# Stepwise edits to a minibinder against a bacterial SGNH/GDSL hydrolase

The target is a bacterial SGNH/GDSL hydrolase family protein.

Target sequence: MASINPIRILLAGSSHTRLFFPFIESCLEGIAVVARLPCYAGRTDEILNSLTEWPLEGQDVVHVYSGHRDLMLNDDGLPFVNPGMFERNLRRIIEMLSSLTNAKIVFSNIPPVADSILRRDSGRNHRIIHYNRIINYVAGDSGVPVHDFYGFALRYQGGASKYLDGVHFSREFYREFGRNLSDYLIKIAPPRG

Starting binder sequence: MDMDKFWDVLEKGKSGDTEYFKDFLKEFKDSPNPQDYLDIFIDVLENSDDYDEELIEELKEAV

Here is the predicted structure of the unmutated complex.
Amino acid sequence: MASINPIRILLAGSSHTRLFFPFIESCLEGIAVVARLPCYAGRTDEILNSLTEWPLEGQDVVHVYSGHRDLMLNDDGLPFVNPGMFERNLRRIIEMLSSLTNAKIVFSNIPPVADSILRRDSGRNHRIIHYNRIINYVAGDSGVPVHDFYGFALRYQGGASKYLDGVHFSREFYREFGRNLSDYLIKIAPPRG
Amino acid sequence: MDMDKFWDVLEKGKSGDTEYFKDFLKEFKDSPNPQDYLDIFIDVLENSDDYDEELIEELKEAV
Repeated sequence: MASINPIRILLAGSSHTRLFFPFIESCLEGIAVVARLPCYAGRTDEILNSLTEWPLEGQDVVHVYSGHRDLMLNDDGLPFVNPGMFERNLRRIIEMLSSLTNAKIVFSNIPPVADSILRRDSGRNHRIIHYNRIINYVAGDSGVPVHDFYGFALRYQGGASKYLDGVHFSREFYREFGRNLSDYLIKIAPPRG
Repeated sequence: MDMDKFWDVLEKGKSGDTEYFKDFLKEFKDSPNPQDYLDIFIDVLENSDDYDEELIEELKEAV
């Protein structure tokens, strides 16, 4: 039975979000109205530049996925957004979202990459772990829940076929991830009075 | 967008099948929202060990 006053969920993020969005929408049909950003939101600095344009009105939950593009290396071999700046950007994102909306803010952390990526960037998964500690610290400090994408990916039993390209995952992975995140989002959503 | 076709193209792009990408790109450029998915195609190609730099430049210029 469709809800008379459905939960409204906005998904903000990059390519993973584009890929899992249809599965979230399908899983929550009749329960929640799920939207995604019309624009691409990748790095935390890019998010800060676009936040005031996000369709935040009427949203009950805003889910943010960001950080992988921050920790990727530029031509000089340095992260595009270093750990200190990543922490400051996350704090500012939370501050700005809290001022612009009453929605429940939630993050997902960053999943690991496959060994094939490590041939070109041997430290990638180490940096993912480091940036995930920053996400957990900042979110915990601000009372923002974090959905454990990293842990989901580690526990996923799809074997060698779970990755599409070493960064993105298979269609079946995103179907199962979509169920997992959908359940999480409904659990943390504000009570409907 | 037909999600079955989108996933088929992504999976073939991972394998480095550049002719399939080029055929899809012609249909995709007439799509109402080509930017939404072009960044994903570019990422998949760049992560592939066998990627075609010429195709990647064509996709970047299609935007």

All structures and outcomes below come from computational prediction, and none has been tested in the laboratory.

## Helix 3, its following loop and the helix 1 face

In step 1, D49R leaves predicted binding about where it was, so the starting design remains the template, the best design so far and the basis for the next edit. Asp49, in the binder's loop after helix 3, forms salt bridges with the target's Arg119 and Arg120. Arginine finds no lasting partner there, while binder Asn47 gains packing on target Val167. The two salt bridges appear dispensable.

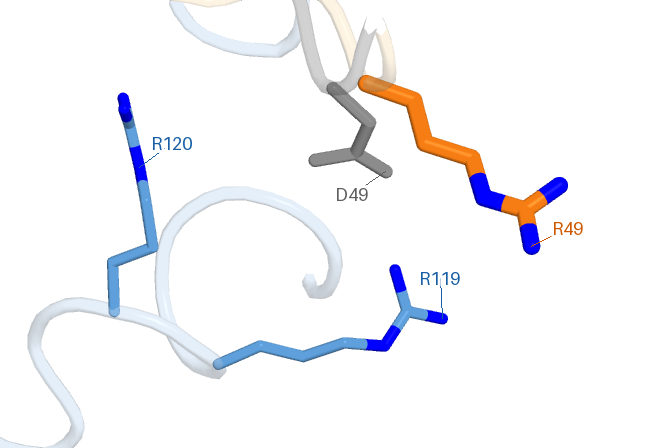
D49R beside target Arg119 and Arg120, with the old side chain in gray, the new one in orange and target residues in blue. The close-ups each come from a single predicted structure, whose polar contacts are dashed; the text counts only contacts that most of the models share.

V44Y, in step 2, underperforms in silico and is dropped. Val44 on helix 3 rests against the target's Leu164 and Asp165; tyrosine keeps both and adds His168. Other contacts rearrange, with some gains, but binder Ile40 leaves target Leu19, Asn47 leaves target Ile117, and Asp36 loses its salt bridge to target Arg18. The larger ring may shift how the whole helix sits.

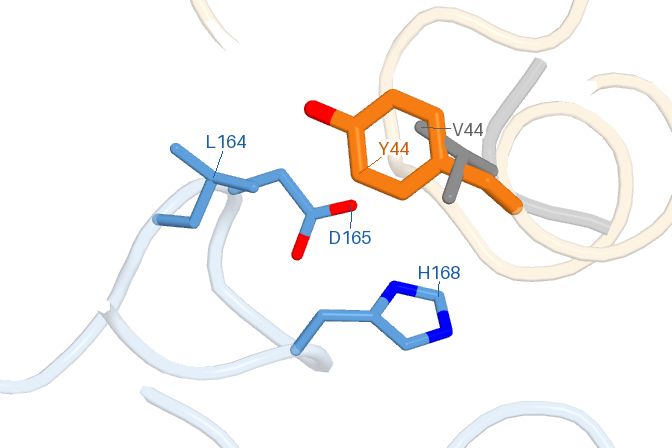
V44Y with target Leu164, Asp165 and His168, the old binder superposed on the new pose.

Step 3 tests W7K, which is predicted to bind far more weakly and is discarded. Trp7 on helix 1 lies against the target's Leu19, Ser170, Arg171 and Tyr174. With lysine, the binder cannot be placed reliably. A thin, charged chain probably cannot replace the broad indole surface, especially beside an arginine.

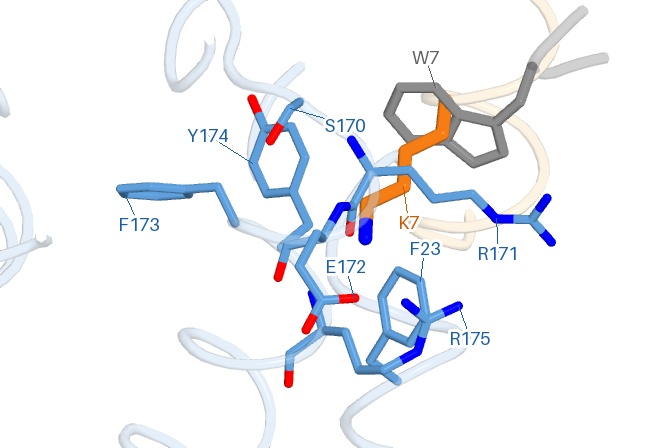
W7K overlaid on the earlier design's pose, among target residues including Ser170, Arg171 and Tyr174.

With S48F in step 4, predicted binding is essentially unchanged, and the template stays. The binder's loop residue Ser48 only grazes target Arg120. Phenylalanine settles against target Asp165 instead, while binder Asp36 loses its salt bridge to target Arg18, for no net benefit.

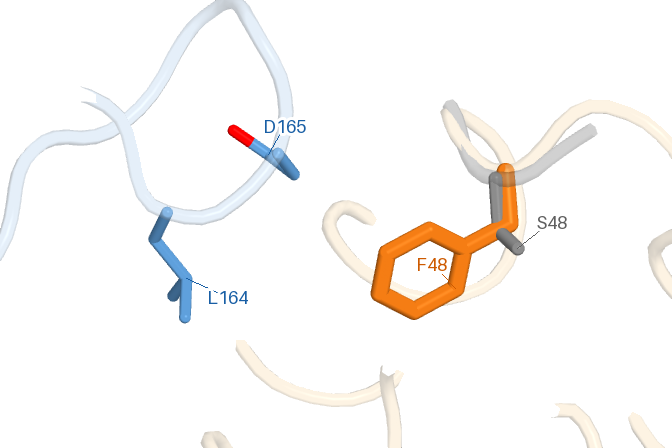
S48F near target Leu164 and Asp165.

Step 5 introduces L10Y, a poorer predicted binder that is not kept. Leu10 on helix 1 makes a hydrophobic contact with target Leu164. The tyrosine variant has no dependable pose, so its contacts cannot be read, but the ring may be too large for the space.

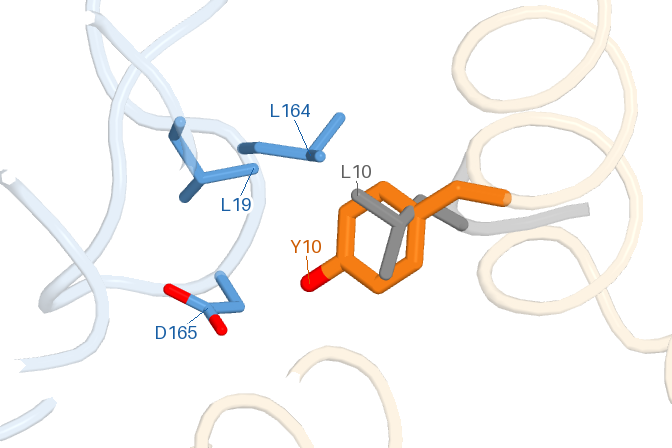
L10Y with target Leu19, Leu164 and Asp165.

L10V, in step 6, is predicted to bind more weakly and is also set aside. The placement is again uncertain, and the shorter valine may fail to reach target Leu164. Since a larger and a smaller residue both lose ground, leucine's particular length and shape seem to matter.

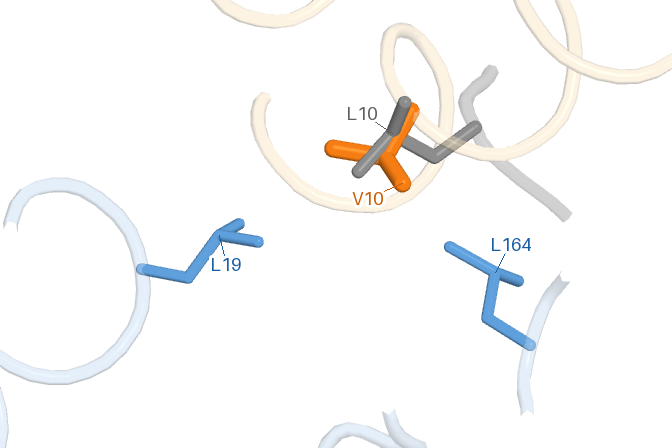
L10V with target Leu19 and Leu164.

## The rim of the interface and the middle of helix 3

Step 7, D36Y, performs on a par with the template in silico and does not replace it. Asp36 on helix 3 forms salt bridges with the target's Arg18 and Arg36. Tyrosine lies against both arginines instead and retains the backbone hydrogen bond to Arg18, while binder Asp8 and Glu11 gain salt bridges to target Arg171. These contacts may offset the lost charge pairs.

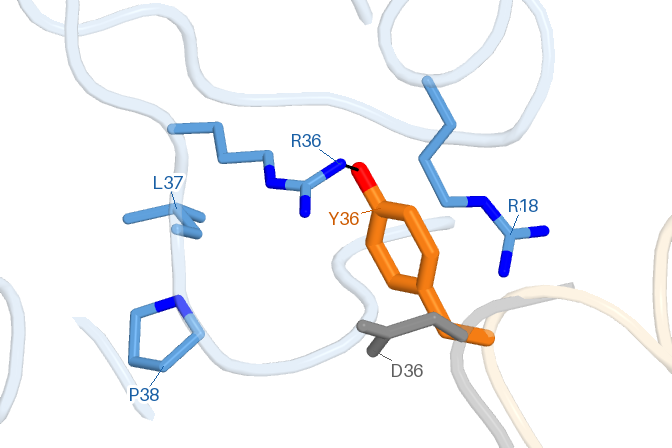
D36Y with target Arg18, Arg36, Leu37 and Pro38.

K14D, in step 8, makes little difference to predicted binding, so Lys14 stays. This helix 1 lysine leans on target Leu164, whereas aspartate holds no consistent contact. Binder Asp8 and Glu11 again pair with target Arg171, and Asn47 meets target Val167. The lysine contact looks peripheral.

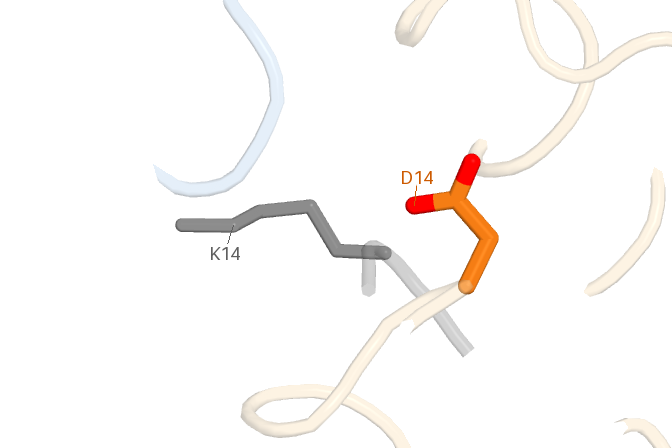
K14D, with the old binder superposed on the new pose and no target residue near enough to draw.

In step 9, D43Y underperforms in silico and is rejected. Asp43 on helix 3 forms a salt bridge with target Arg69 and sits against His168. Tyrosine yields no reliable model of the complex. It removes the charge and adds bulk, and either could upset this polar site.

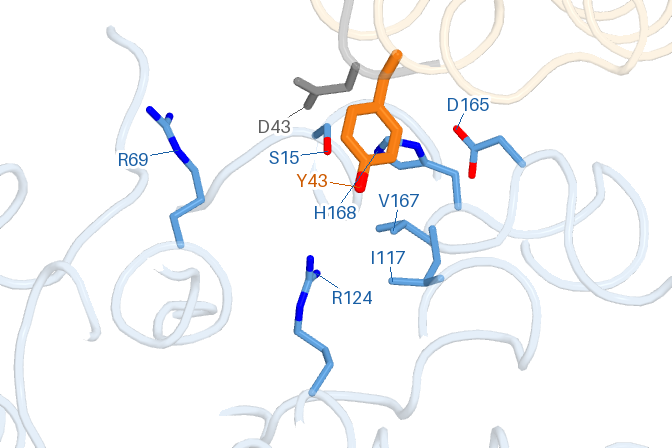
D43Y among target residues including Ser15, Arg69 and His168.

D39N, in step 10, has no appreciable effect on predicted binding and is not adopted. Asp39 on helix 3 only brushes target Tyr40, and its neutral counterpart makes no persistent contact. The charge here seems to contribute little.

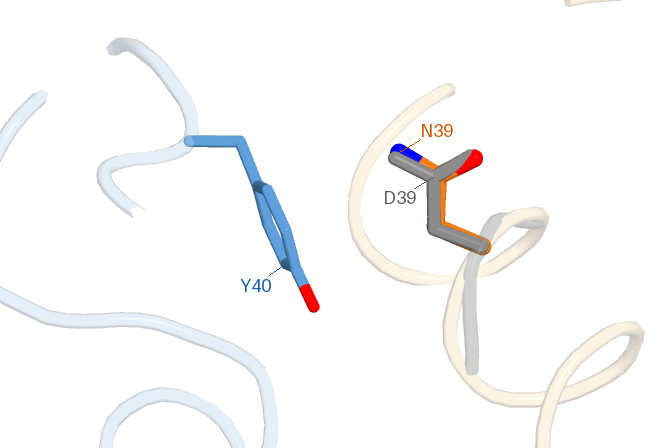
D39N beside target Tyr40.

Step 11 tries D39E, which also comes out level in silico, leaving the template unchanged. The longer acid still only skims target Tyr40. Neither removing the charge nor extending it turns this position into a useful contact.

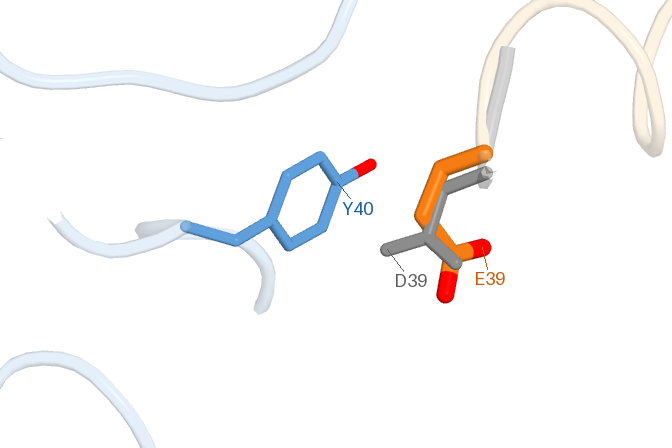
D39E beside target Tyr40.

## Helix 3 and its flanking loops

In step 12, E46R is predicted to bind far more tightly and becomes the template. Glu46, late in helix 3, makes a backbone hydrogen bond to target Arg120, whereas Arg46 scarcely reaches that residue. Binder Asn47 gains packing on target Val167, but it also does so with D49R and K14D, without benefit. The contacts therefore do not explain the gain. One possibility is that a positive charge steadies this acid-rich part of the binder.

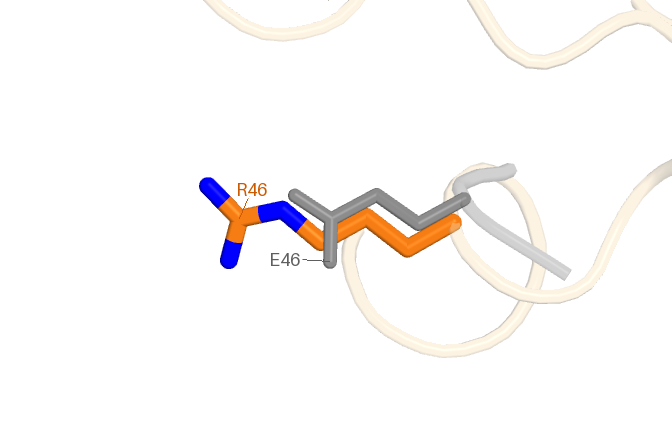
E46R, with no target residue near enough to draw.

D43E, made on the Arg46 template in step 13, is a poorer predicted binder and is dropped. Glutamate keeps the salt bridge to target Arg69 and the packing on His168, and adds hydrogen bonds to target Ser15 and His168. Binder Asp39, however, loses contact with target Tyr40. Taken with D43Y, this suggests that the site suits a short side chain, and that extra hydrogen bonds need not make up for a poorer fit.

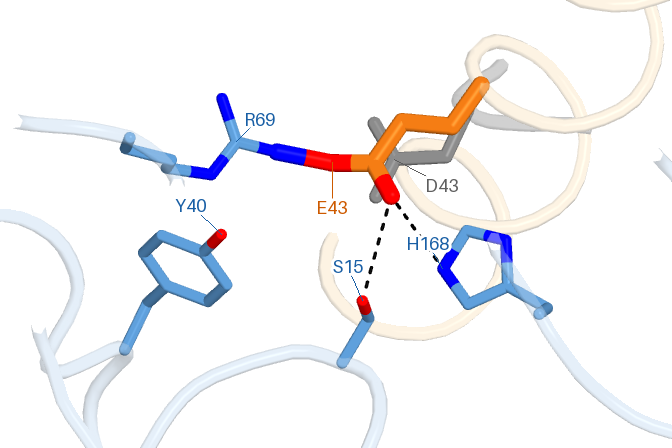
D43E with target Ser15, Tyr40, Arg69 and His168.

Step 14 returns to S48F, which is now predicted to bind far more weakly and is discarded. In this template, Ser48 makes a backbone hydrogen bond to target Arg120. Phenylalanine gives that up and again lies on target Asp165, while binder Asp43 loses its packing on target His168. The same edit is neutral in step 4, so its cost appears to depend on Arg46, perhaps through a changed loop arrangement.

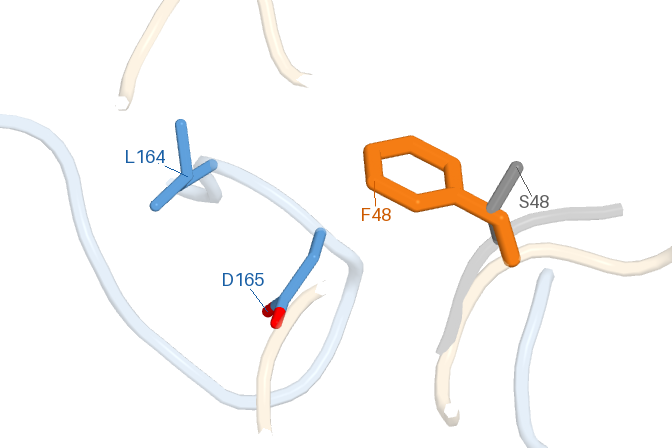
S48F on the Arg46 template, near target Leu164 and Asp165.

N33E, in step 15, underperforms in silico and is not retained. Asn33, in the loop before helix 3, lightly touches the target's Arg36 and Pro38. Glutamate forms salt bridges with target Arg18 and Arg36, while binder Asp39 comes off target Tyr40. The new pairs look favorable and do not account for the decline, though they might pull the helix slightly out of place.

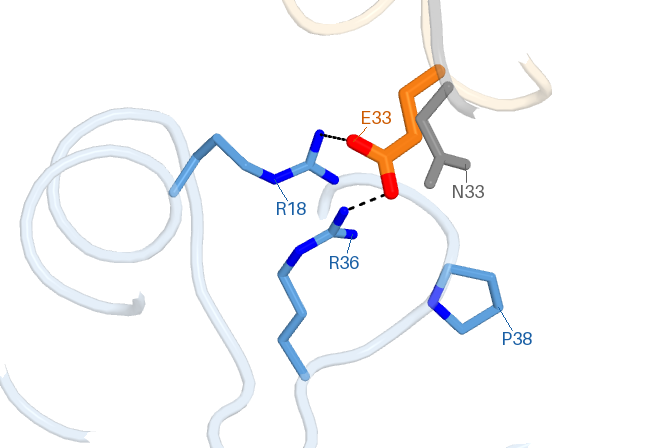
N33E with target Arg18, Arg36 and Pro38.

With S48A in step 16, predicted binding holds steady, and serine stays. Alanine loses the backbone hydrogen bond to target Arg120. Small contacts are exchanged elsewhere: binder Asn33 gains a hydrogen bond to target Arg36, for example, and Asp43 moves from target His168 to Ser15. Because alanine loses the Arg120 and His168 contacts harmlessly, phenylalanine's bulk is the likelier problem in step 14.

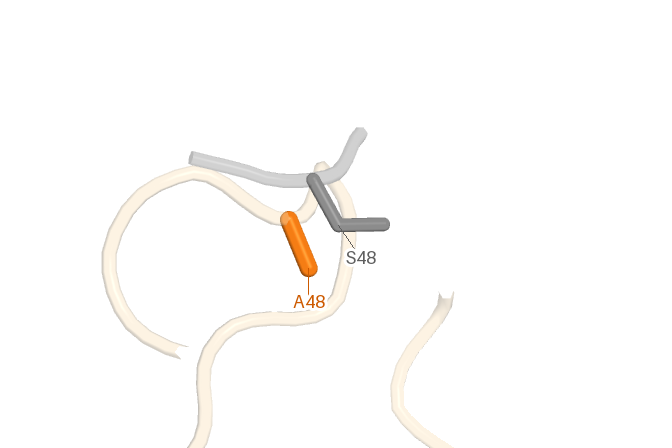
S48A, with no target residue near enough to draw.

## The N-terminal part of helix 1

M3E, in step 17, outperforms the template in silico and is carried forward alongside E46R. Met3 rests on target Pro22, while glutamate forms a salt bridge with target Arg18. Binder Asp36 gives up its own bridge to Arg18 and packs against target Tyr40, and Ile40 gains contact with Arg18. Holding this arginine from helix 1 may let both helices sit more comfortably.

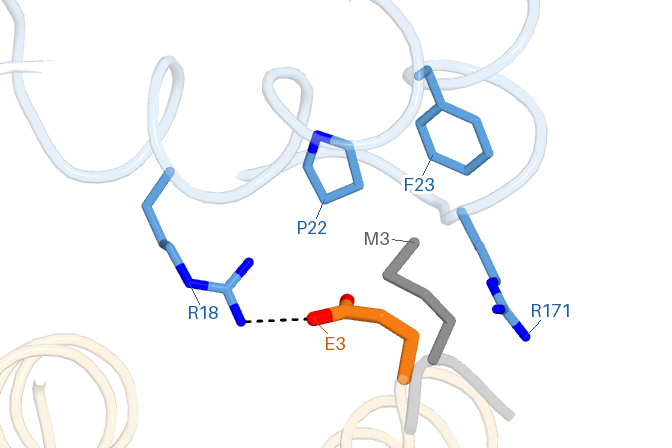
M3E with target Arg18, Pro22, Phe23 and Arg171.

In step 18, W7S is a much poorer predicted binder and is rejected. Serine is too small to reproduce tryptophan's packing on the target's Leu19, Ser170, Arg171 and Tyr174, and no trustworthy pose emerges. Since both a charged and a small neutral replacement fare badly, loss of the large ring is the likely common cause.

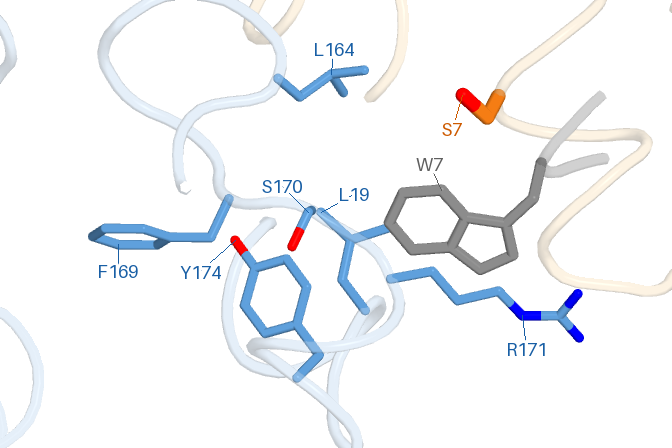
W7S overlaid on the earlier design's pose, among target residues including Leu19, Ser170, Arg171 and Tyr174.

## The interface as a whole

The best design carries M3E+E46R. It is predicted to bind far more tightly than the starting design, and its interface is modelled with confidence.

Final binder sequence: MDEDKFWDVLEKGKSGDTEYFKDFLKEFKDSPNPQDYLDIFIDVLRNSDDYDEELIEELKEAV

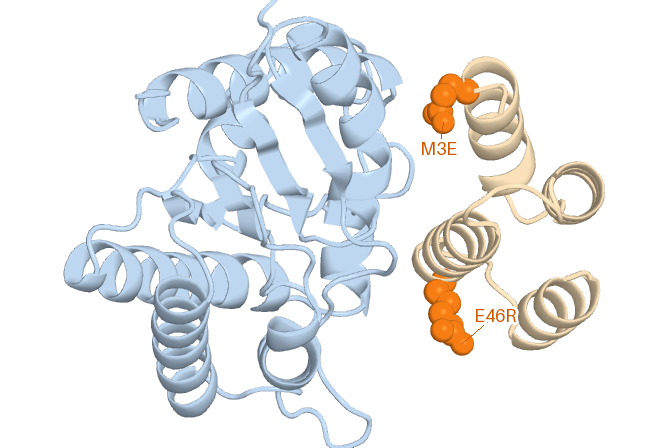
The final complex, with the target in pale blue, the binder in pale orange and the side chains that differ from the start as orange spheres.

The predictions favor a closely fitted hydrophobic core. On helix 1, this means a large aromatic residue at position 7 against the target's Leu19, Ser170, Arg171 and Tyr174, and leucine at position 10 against Leu164. On helix 3, they favor compact side chains: aspartate at 43 facing target Arg69 and His168, and valine rather than tyrosine at 44 beside Asp165. Binder Asp4, Phe6, Ile40 and Asn47 also form part of the modelled interface, but no edit tests them.

At the edges, the predictions favor glutamate at position 3 to pair with target Arg18, arginine at 46 although it makes almost no direct contact, and a small residue at 48 once Arg46 is present. Positions 14, 36, 39 and 49 tolerate the substitutions tried. The changes to avoid are replacing Trp7 with a small or charged residue, resizing Leu10, and enlarging positions 43, 44 or, alongside Arg46, 48. Although the target presents many arginines, adding salt bridges or hydrogen bonds does not reliably improve predicted binding, as N33E and D43E show.